Shaping a minibinder against an SCP domain

The target is an SCP domain-containing protein from Osteoglossocephalai, and the sequence used here may be just one domain of it.

Target sequence: MGCALCTSNNSLCLSVADSSFEAEFLQTHNAYRRQHGAPPLTINKNLCRSSQEWAEHLLSIRTLMHSNGEYGENVYYAWSSANKRLTVESWYSEIKDYNFSRPGFSSKTGHFTQVVWKDTNEVGVGLATDGNTTFVVGQYLPAGNISNAGYFERNVLPPQDNGDSTLTTHQVQVERRKR

Starting minibinder, 71 residues: EEEFEEHLKIIRKIFENTQDENAFVHMLENFLDHVSSEEEKREYKKLLKEIIKKVSKDAKKRVKKLIKKLN

Predicted structure:
Amino acid sequence: MGCALCTSNNSLCLSVADSSFEAEFLQTHNAYRRQHGAPPLTINKNLCRSSQEWAEHLLSIRTLMHSNGEYGENVYYAWSSANKRLTVESWYSEIKDYNFSRPGFSSKTGHFTQVVWKDTNEVGVGLATDGNTTFVVGQYLPAGNISNAGYFERNVLPPQDNGDSTLTTHQVQVERRKR
Amino acid sequence: EEEFEEHLKIIRKIFENTQDENAFVHMLENFLDHVSSEEEKREYKKLLKEIIKKVSKDAKKRVKKLIKKLN
Repeated sequence: MGCALCTSNNSLCLSVADSSFEAEFLQTHNAYRRQHGAPPLTINKNLCRSSQEWAEHLLSIRTLMHSNGEYGENVYYAWSSANKRLTVESWYSEIKDYNFSRPGFSSKTGHFTQVVWKDTNEVGVGLATDGNTTFVVGQYLPAGNISNAGYFERNVLPPQDNGDSTLTTHQVQVERRKR
Repeated sequence: EEEFEEHLKIIRKIFENTQDENAFVHMLENFLDHVSSEEEKREYKKLLKEIIKKVSKDAKKRVKKLIKKLN
């Protein structure tokens, strides 16, 4: 009872057709990470395979659910092929709710903190789609979001402008309303 | 449209099965950008009014804000 045309090719073809998606996913992470003083991530192929398997599972059951692995994990539902490009931006947008003066885990900001987690150095991405509905899974090693004392302070740094810090601290977060 | 209604059905199924309420609410907030016509606004608002009755206090605040944005 698999796909009549191709048991894995539709998913694999869409993943292969999305190789520019993987590059863009990594580049977007690394742009945000640079703003937060975190080293760039590199792709881990085992995490990509694991992320792909989970994304296919989420598509099959049409839900958002975490797997139970020893990695960090972000999940995303996209309702169009164009919307999938907003995956990392959507995760990062949780920065609006993160209080850098009181660092710590919150379920409202957990996707953002994983994106910029300084000690994480590898990421994998999986994408599963039926053409209309898409699930994206990112998995991270070492896992972020460690709640032990000091971990959020060291790993979730405030945003910086690497060549320019002319704004005061009140002005750095200032203009979220326009977007 | 038929695609919009299909996405609402998927959103309902995600809500019924989700283990991560905050990821779900975040998805609801992002889906707002896909809602454009007055009919789509009415249908999405109807769904949000069903959801708000069944979520935690923290999520209710966020869903209430979404409902207001559709007015």

The site offers two aromatic side chains, Tyr77 and Trp79, and a loop carrying Arg62 and Leu64. The binder's first helix lies across both features through His7, Ile10, Lys13 and Ile14. Its second helix gathers Met27, Asn30, Phe31 and His34 around target Trp79. All structures and binding effects here are computed estimates, not measurements. Each variant is compared with the parent sequence, meaning the best design so far.

The first variant mutates Lys13 to Tyr, and predicted binding is diminished. The lysine rests against target Arg62. With tyrosine, the binder cannot be placed reliably on the target, so there are no new contacts to interpret.

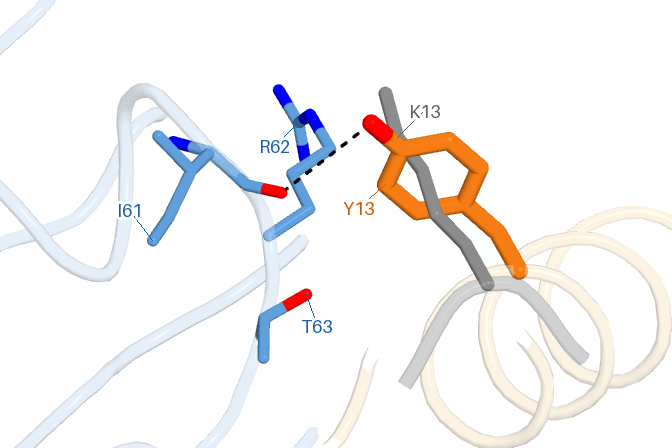
Lys13 to Tyr, with the old side chain in gray, the new one in orange, and target Ile61, Arg62 and Thr63 in blue. Dashes in these pictures mark polar contacts in a single prediction; the text counts only contacts that most of the models share.

Now, when it comes to His26 to Arg, modelled binding gets much better. The histidine, on the second helix, has no steady partner. Arginine forms a salt bridge with target Glu94, and the binder shifts position. The new charge pair plausibly outweighs repulsion from nearby target Lys96. This variant becomes the parent sequence.

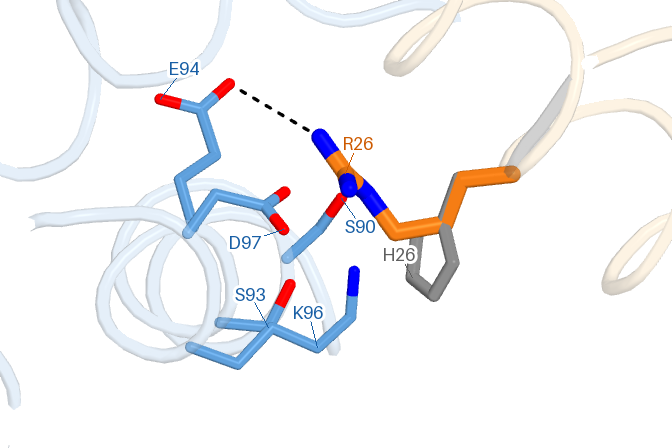
His26 to Arg near target Ser93, Glu94 and Lys96, with the old binder laid onto the new pose.

The expectation for Ile14 to Ser is weaker binding. Isoleucine lies against target Leu64 and Tyr77. Serine still touches Leu64 and hydrogen bonds to its backbone, but loses Tyr77 as the binder moves. The new bond apparently cannot replace the nonpolar packing.

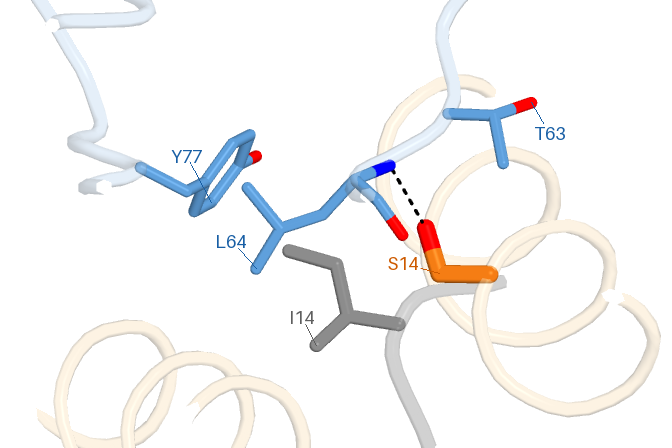
Ile14 to Ser beside target Thr63, Leu64 and Tyr77.

Following Gln19 to Asp, the complex is predicted to be far more stable. Glutamine, in the loop after the first helix, only grazes target Ser107. With aspartate the binder resettles, and residue 19 makes a backbone-to-backbone hydrogen bond with target Leu64, lies against Met65 and His66, and bonds to the His66 backbone. Binder Asn17 and Thr18 also engage this target loop, although some first-helix contacts go. The gain probably comes from pairing the two loops, and Asp19 is carried forward.

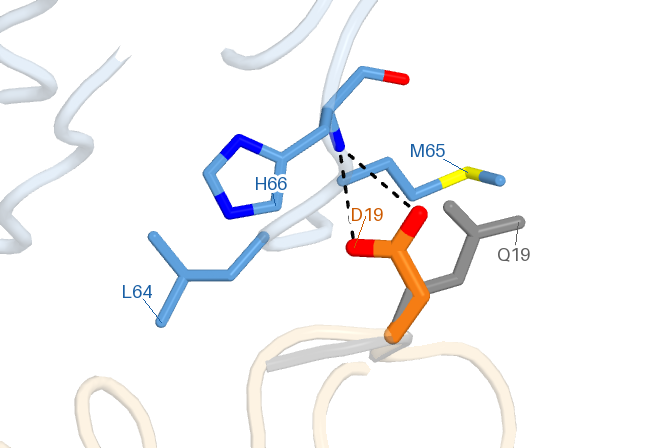
Gln19 to Asp near target Leu64, Met65 and His66, with the old binder laid onto the new pose.

Ile14 to Ser, tried in this new parent sequence, renders the binder less potent in the prediction. Isoleucine now contacts target Thr63, Leu64 and Tyr77, whereas serine merely brushes the target loop. Binder Lys13 and Thr18 lose packing too, suggesting that isoleucine helps seat its neighbours.

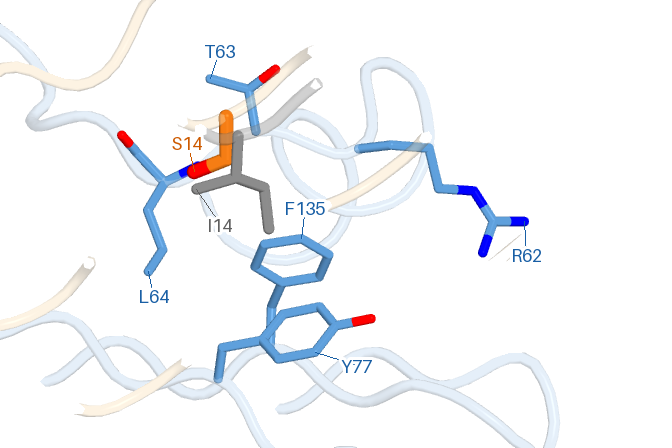
Ile14 to Ser among target Arg62, Thr63, Leu64, Tyr77 and Phe135.

With His34 mutated to Arg, computed binding is greatly diminished. Both side chains touch target Trp79, so the local contact does not explain the result. Elsewhere, the first helix gains contacts while binder Asp19, Asp20 and Asn22 each lose one, which may reflect a poorer fit around the binder's loop.

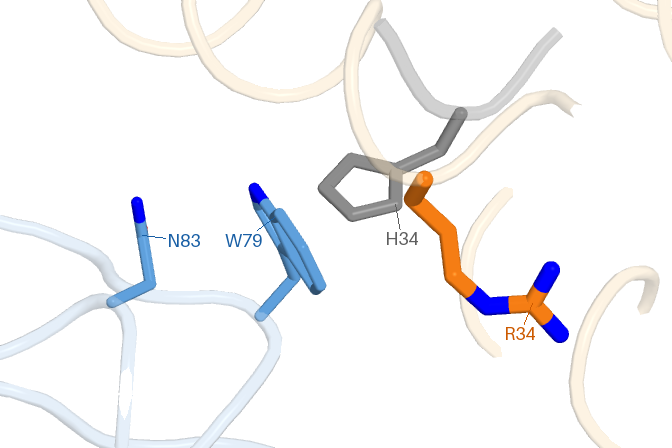
His34 to Arg beside target Trp79 and Asn83.

When it comes to Ala23 to Thr, predicted binding gets much worse. Alanine, early in the second helix, lightly touches target Leu64, Val75 and His111. Threonine presses against all three and hydrogen bonds to His111, but binder Asp20 loses its own contacts with Val75 and His111. A likely reading is that the branched side chain crowds a tight space at its neighbours' expense.

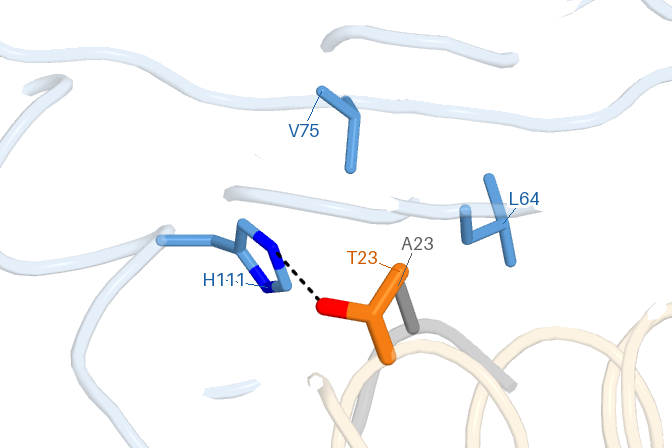
Ala23 to Thr facing target Leu64, Val75 and His111.

His7 to Leu is expected to weaken binding. Either residue leans from the first helix onto target Trp79, and no other contact changes. The contacts leave this loss unexplained.

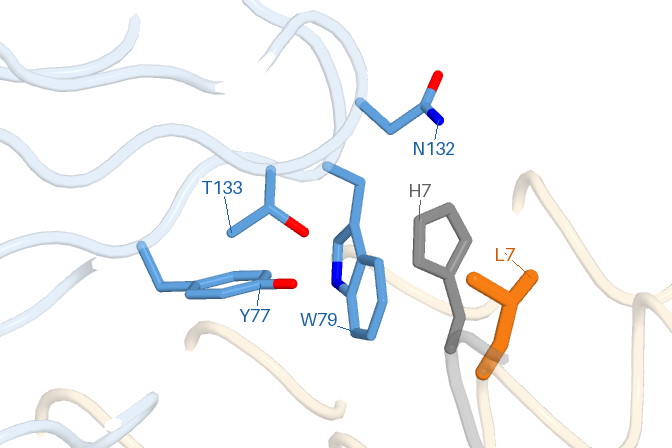
His7 to Leu near target Tyr77, Trp79, Asn132 and Thr133.

Following Phe31 to Asp, the modelled complex is far less stable. Phenylalanine sits against target Trp79, which aspartate hardly reaches, and binder Asp19 loses its backbone bond to target Leu64. A short, charged group that prefers water is presumably a poor substitute for an aromatic ring beside tryptophan.

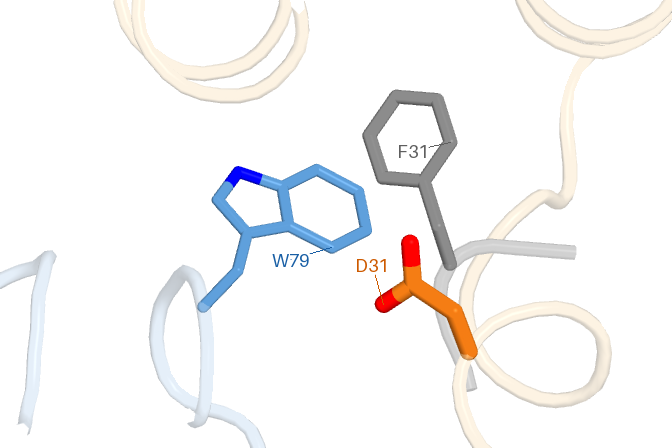
Phe31 to Asp beside target Trp79.

Lys13 to Leu leaves the binder's predicted potency about the same. Leucine rests against target Arg62 as lysine does, suggesting that this contact depends on the hydrocarbon part of the side chain more than on charge. The parent sequence keeps lysine.

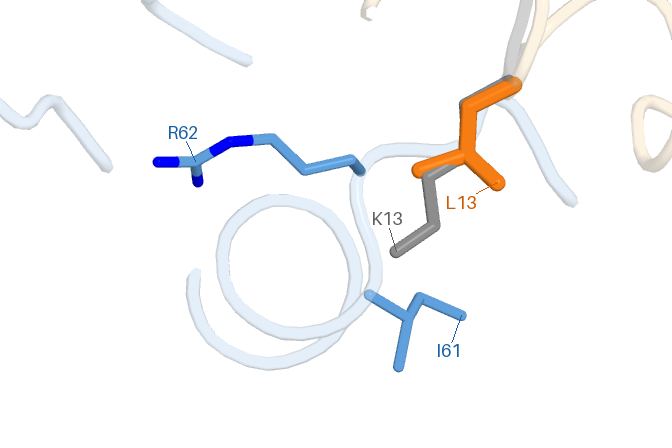
Lys13 to Leu beside target Ile61 and Arg62.

With Phe24 mutated to Ser, computed binding is diminished. Both residues only skim target Leu64, yet binder Thr18 loses its packing there and binder Arg26 loses a hydrogen bond to target Ser93. This second-helix phenylalanine may act indirectly, by supporting the binder's own fold.

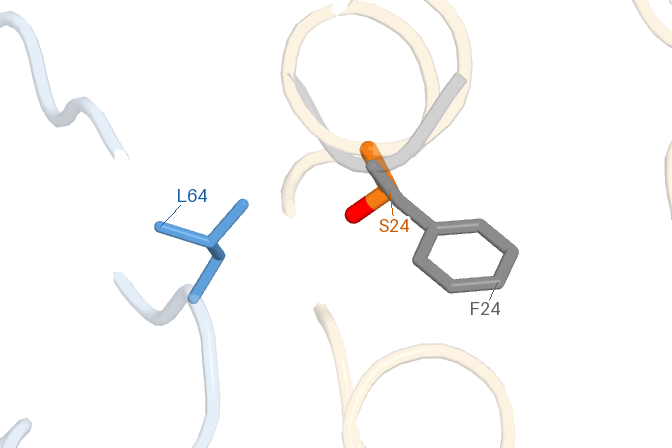
Phe24 to Ser near target Leu64.

As for Ile14 to His, modelled binding gets much worse. Histidine keeps isoleucine's partners, adds target Phe135, and hydrogen bonds to the backbone of target Arg62 and Leu64. However, binder Thr18 and Asn30 each lose a contact. Burying a polar ring in a largely nonpolar spot may cost more than the new bonds return.

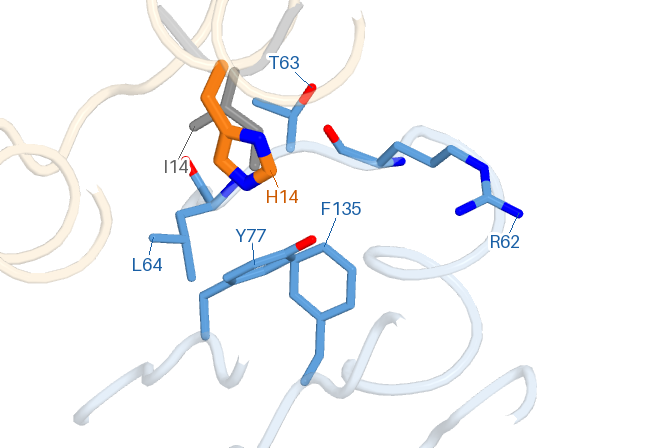
Ile14 to His among target Arg62, Thr63, Leu64, Tyr77 and Phe135.

The prediction is that Lys13 to Ala weakens binding sharply. Alanine scarcely reaches target Arg62, and binder Ile14, Asp19 and Asn22 also lose packing. Taken with leucine and tyrosine, this suggests that the position needs an aliphatic chain of some length, with a methyl group too short and an aromatic ring ill fitting.

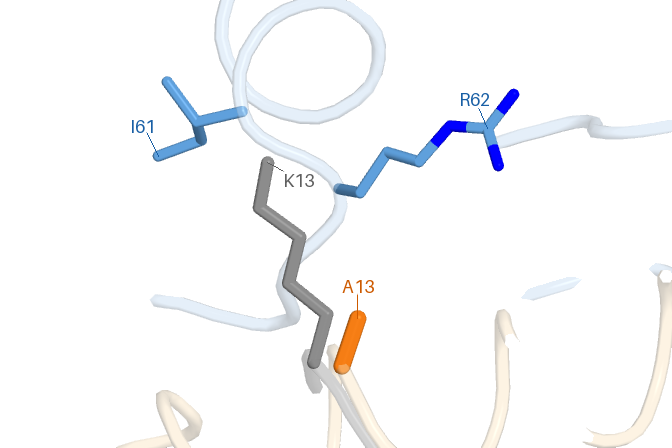
Lys13 to Ala beside target Ile61 and Arg62.

Following Asn22 to Ser, the complex is predicted to be more stable. Asparagine, near the start of the second helix, hydrogen bonds to target Glu94 and His111 and to the backbone of Ser107 and Lys108. Serine keeps only the Glu94 bond, while Asp58, on the binder's fourth helix, gains a salt bridge with target Lys108. Perhaps the smaller residue frees that lysine for a better partner. Ser22 joins the parent sequence.

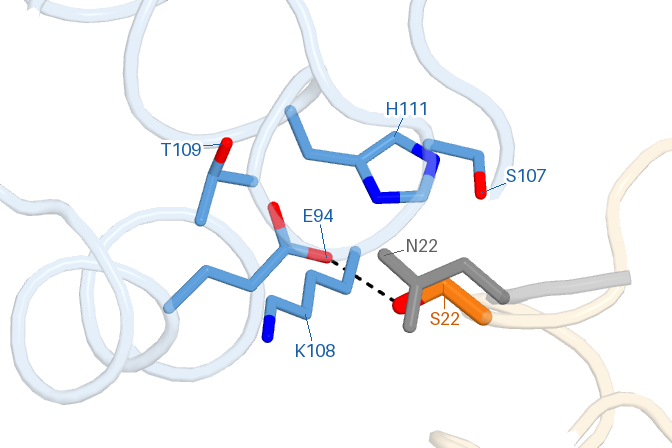
Asn22 to Ser near target Glu94, Ser107, Lys108 and His111.

His34 to Arg, now alongside Ser22, renders the binder far less potent in the prediction. Again both residues touch target Trp79, and the differences lie elsewhere. Binder His7 gains hydrogen bonds, but Asp20 parts from target Val75 and Ser22 from target Glu94. As before, the mutation may unsettle the region around the binder's loop.

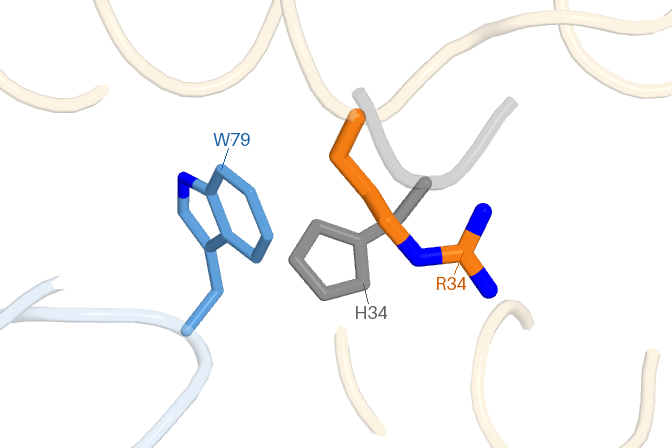
His34 to Arg beside target Trp79.

With Ile14 mutated to Asp, computed binding is diminished. Aspartate retains contact with target Thr63 and Leu64 and bonds to the Leu64 backbone, but gives up Tyr77. Like serine and histidine, it seems too polar to replace isoleucine.

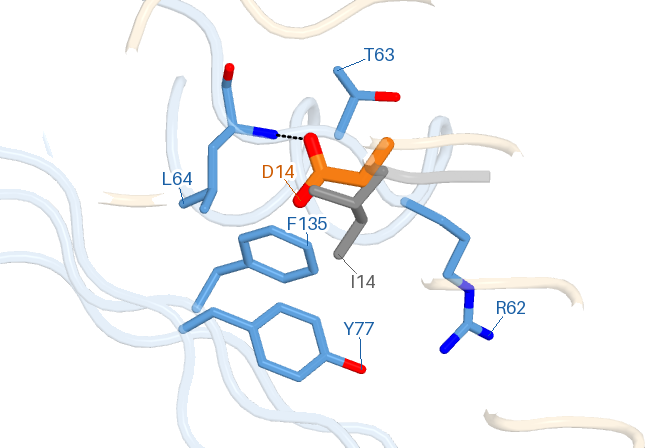
Ile14 to Asp among target Arg62, Thr63, Leu64, Tyr77 and Phe135.

The best design overall carries His26 to Arg, Gln19 to Asp and Asn22 to Ser. Its interface is modelled with confidence, and it is predicted to bind far better than the starting design.

Final sequence: EEEFEEHLKIIRKIFENTDDESAFVRMLENFLDHVSSEEEKREYKKLLKEIIKKVSKDAKKRVKKLIKKLN

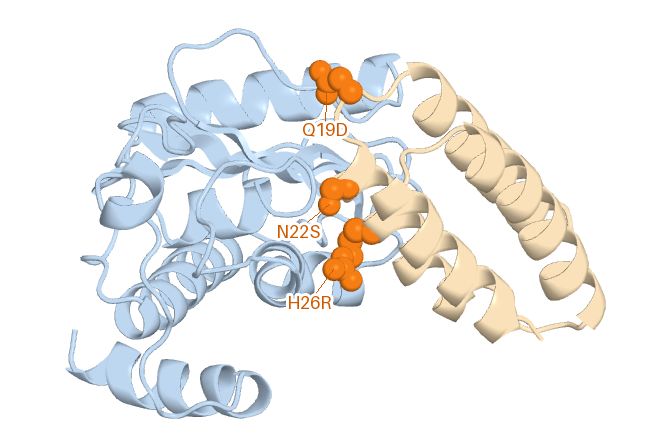
The whole final complex, with the target in pale blue, the binder in pale orange, and the side chains that differ from the start as orange spheres.

The predictions favor a binder that joins nonpolar packing to a well-seated polar loop. For the packing, they favor hydrophobic Ile14 against target Leu64 and Tyr77, aromatic Phe31 against target Trp79 with His7 and His34 retained, and lysine or leucine at position 13 against target Arg62. The binder also fares better with small Ala23 and bulky Phe24, though both make little direct contact.

On the polar side, they favor Asp19, with binder Thr18 and Asp20, along target residues 64 to 66, and a small Ser22 bonded to target Glu94. Position 26 suits the long, polar arginine, which first pairs with target Glu94 but in the final complex lies against Ser90 and bonds to Ser93.

The substitutions to avoid, by these predictions, are polar residues at binder position 14, alanine or tyrosine at 13, leucine at 7, threonine at 23, serine at 24, aspartate at 31 and arginine at 34. An added hydrogen bond is best judged by what happens to the rest of the interface.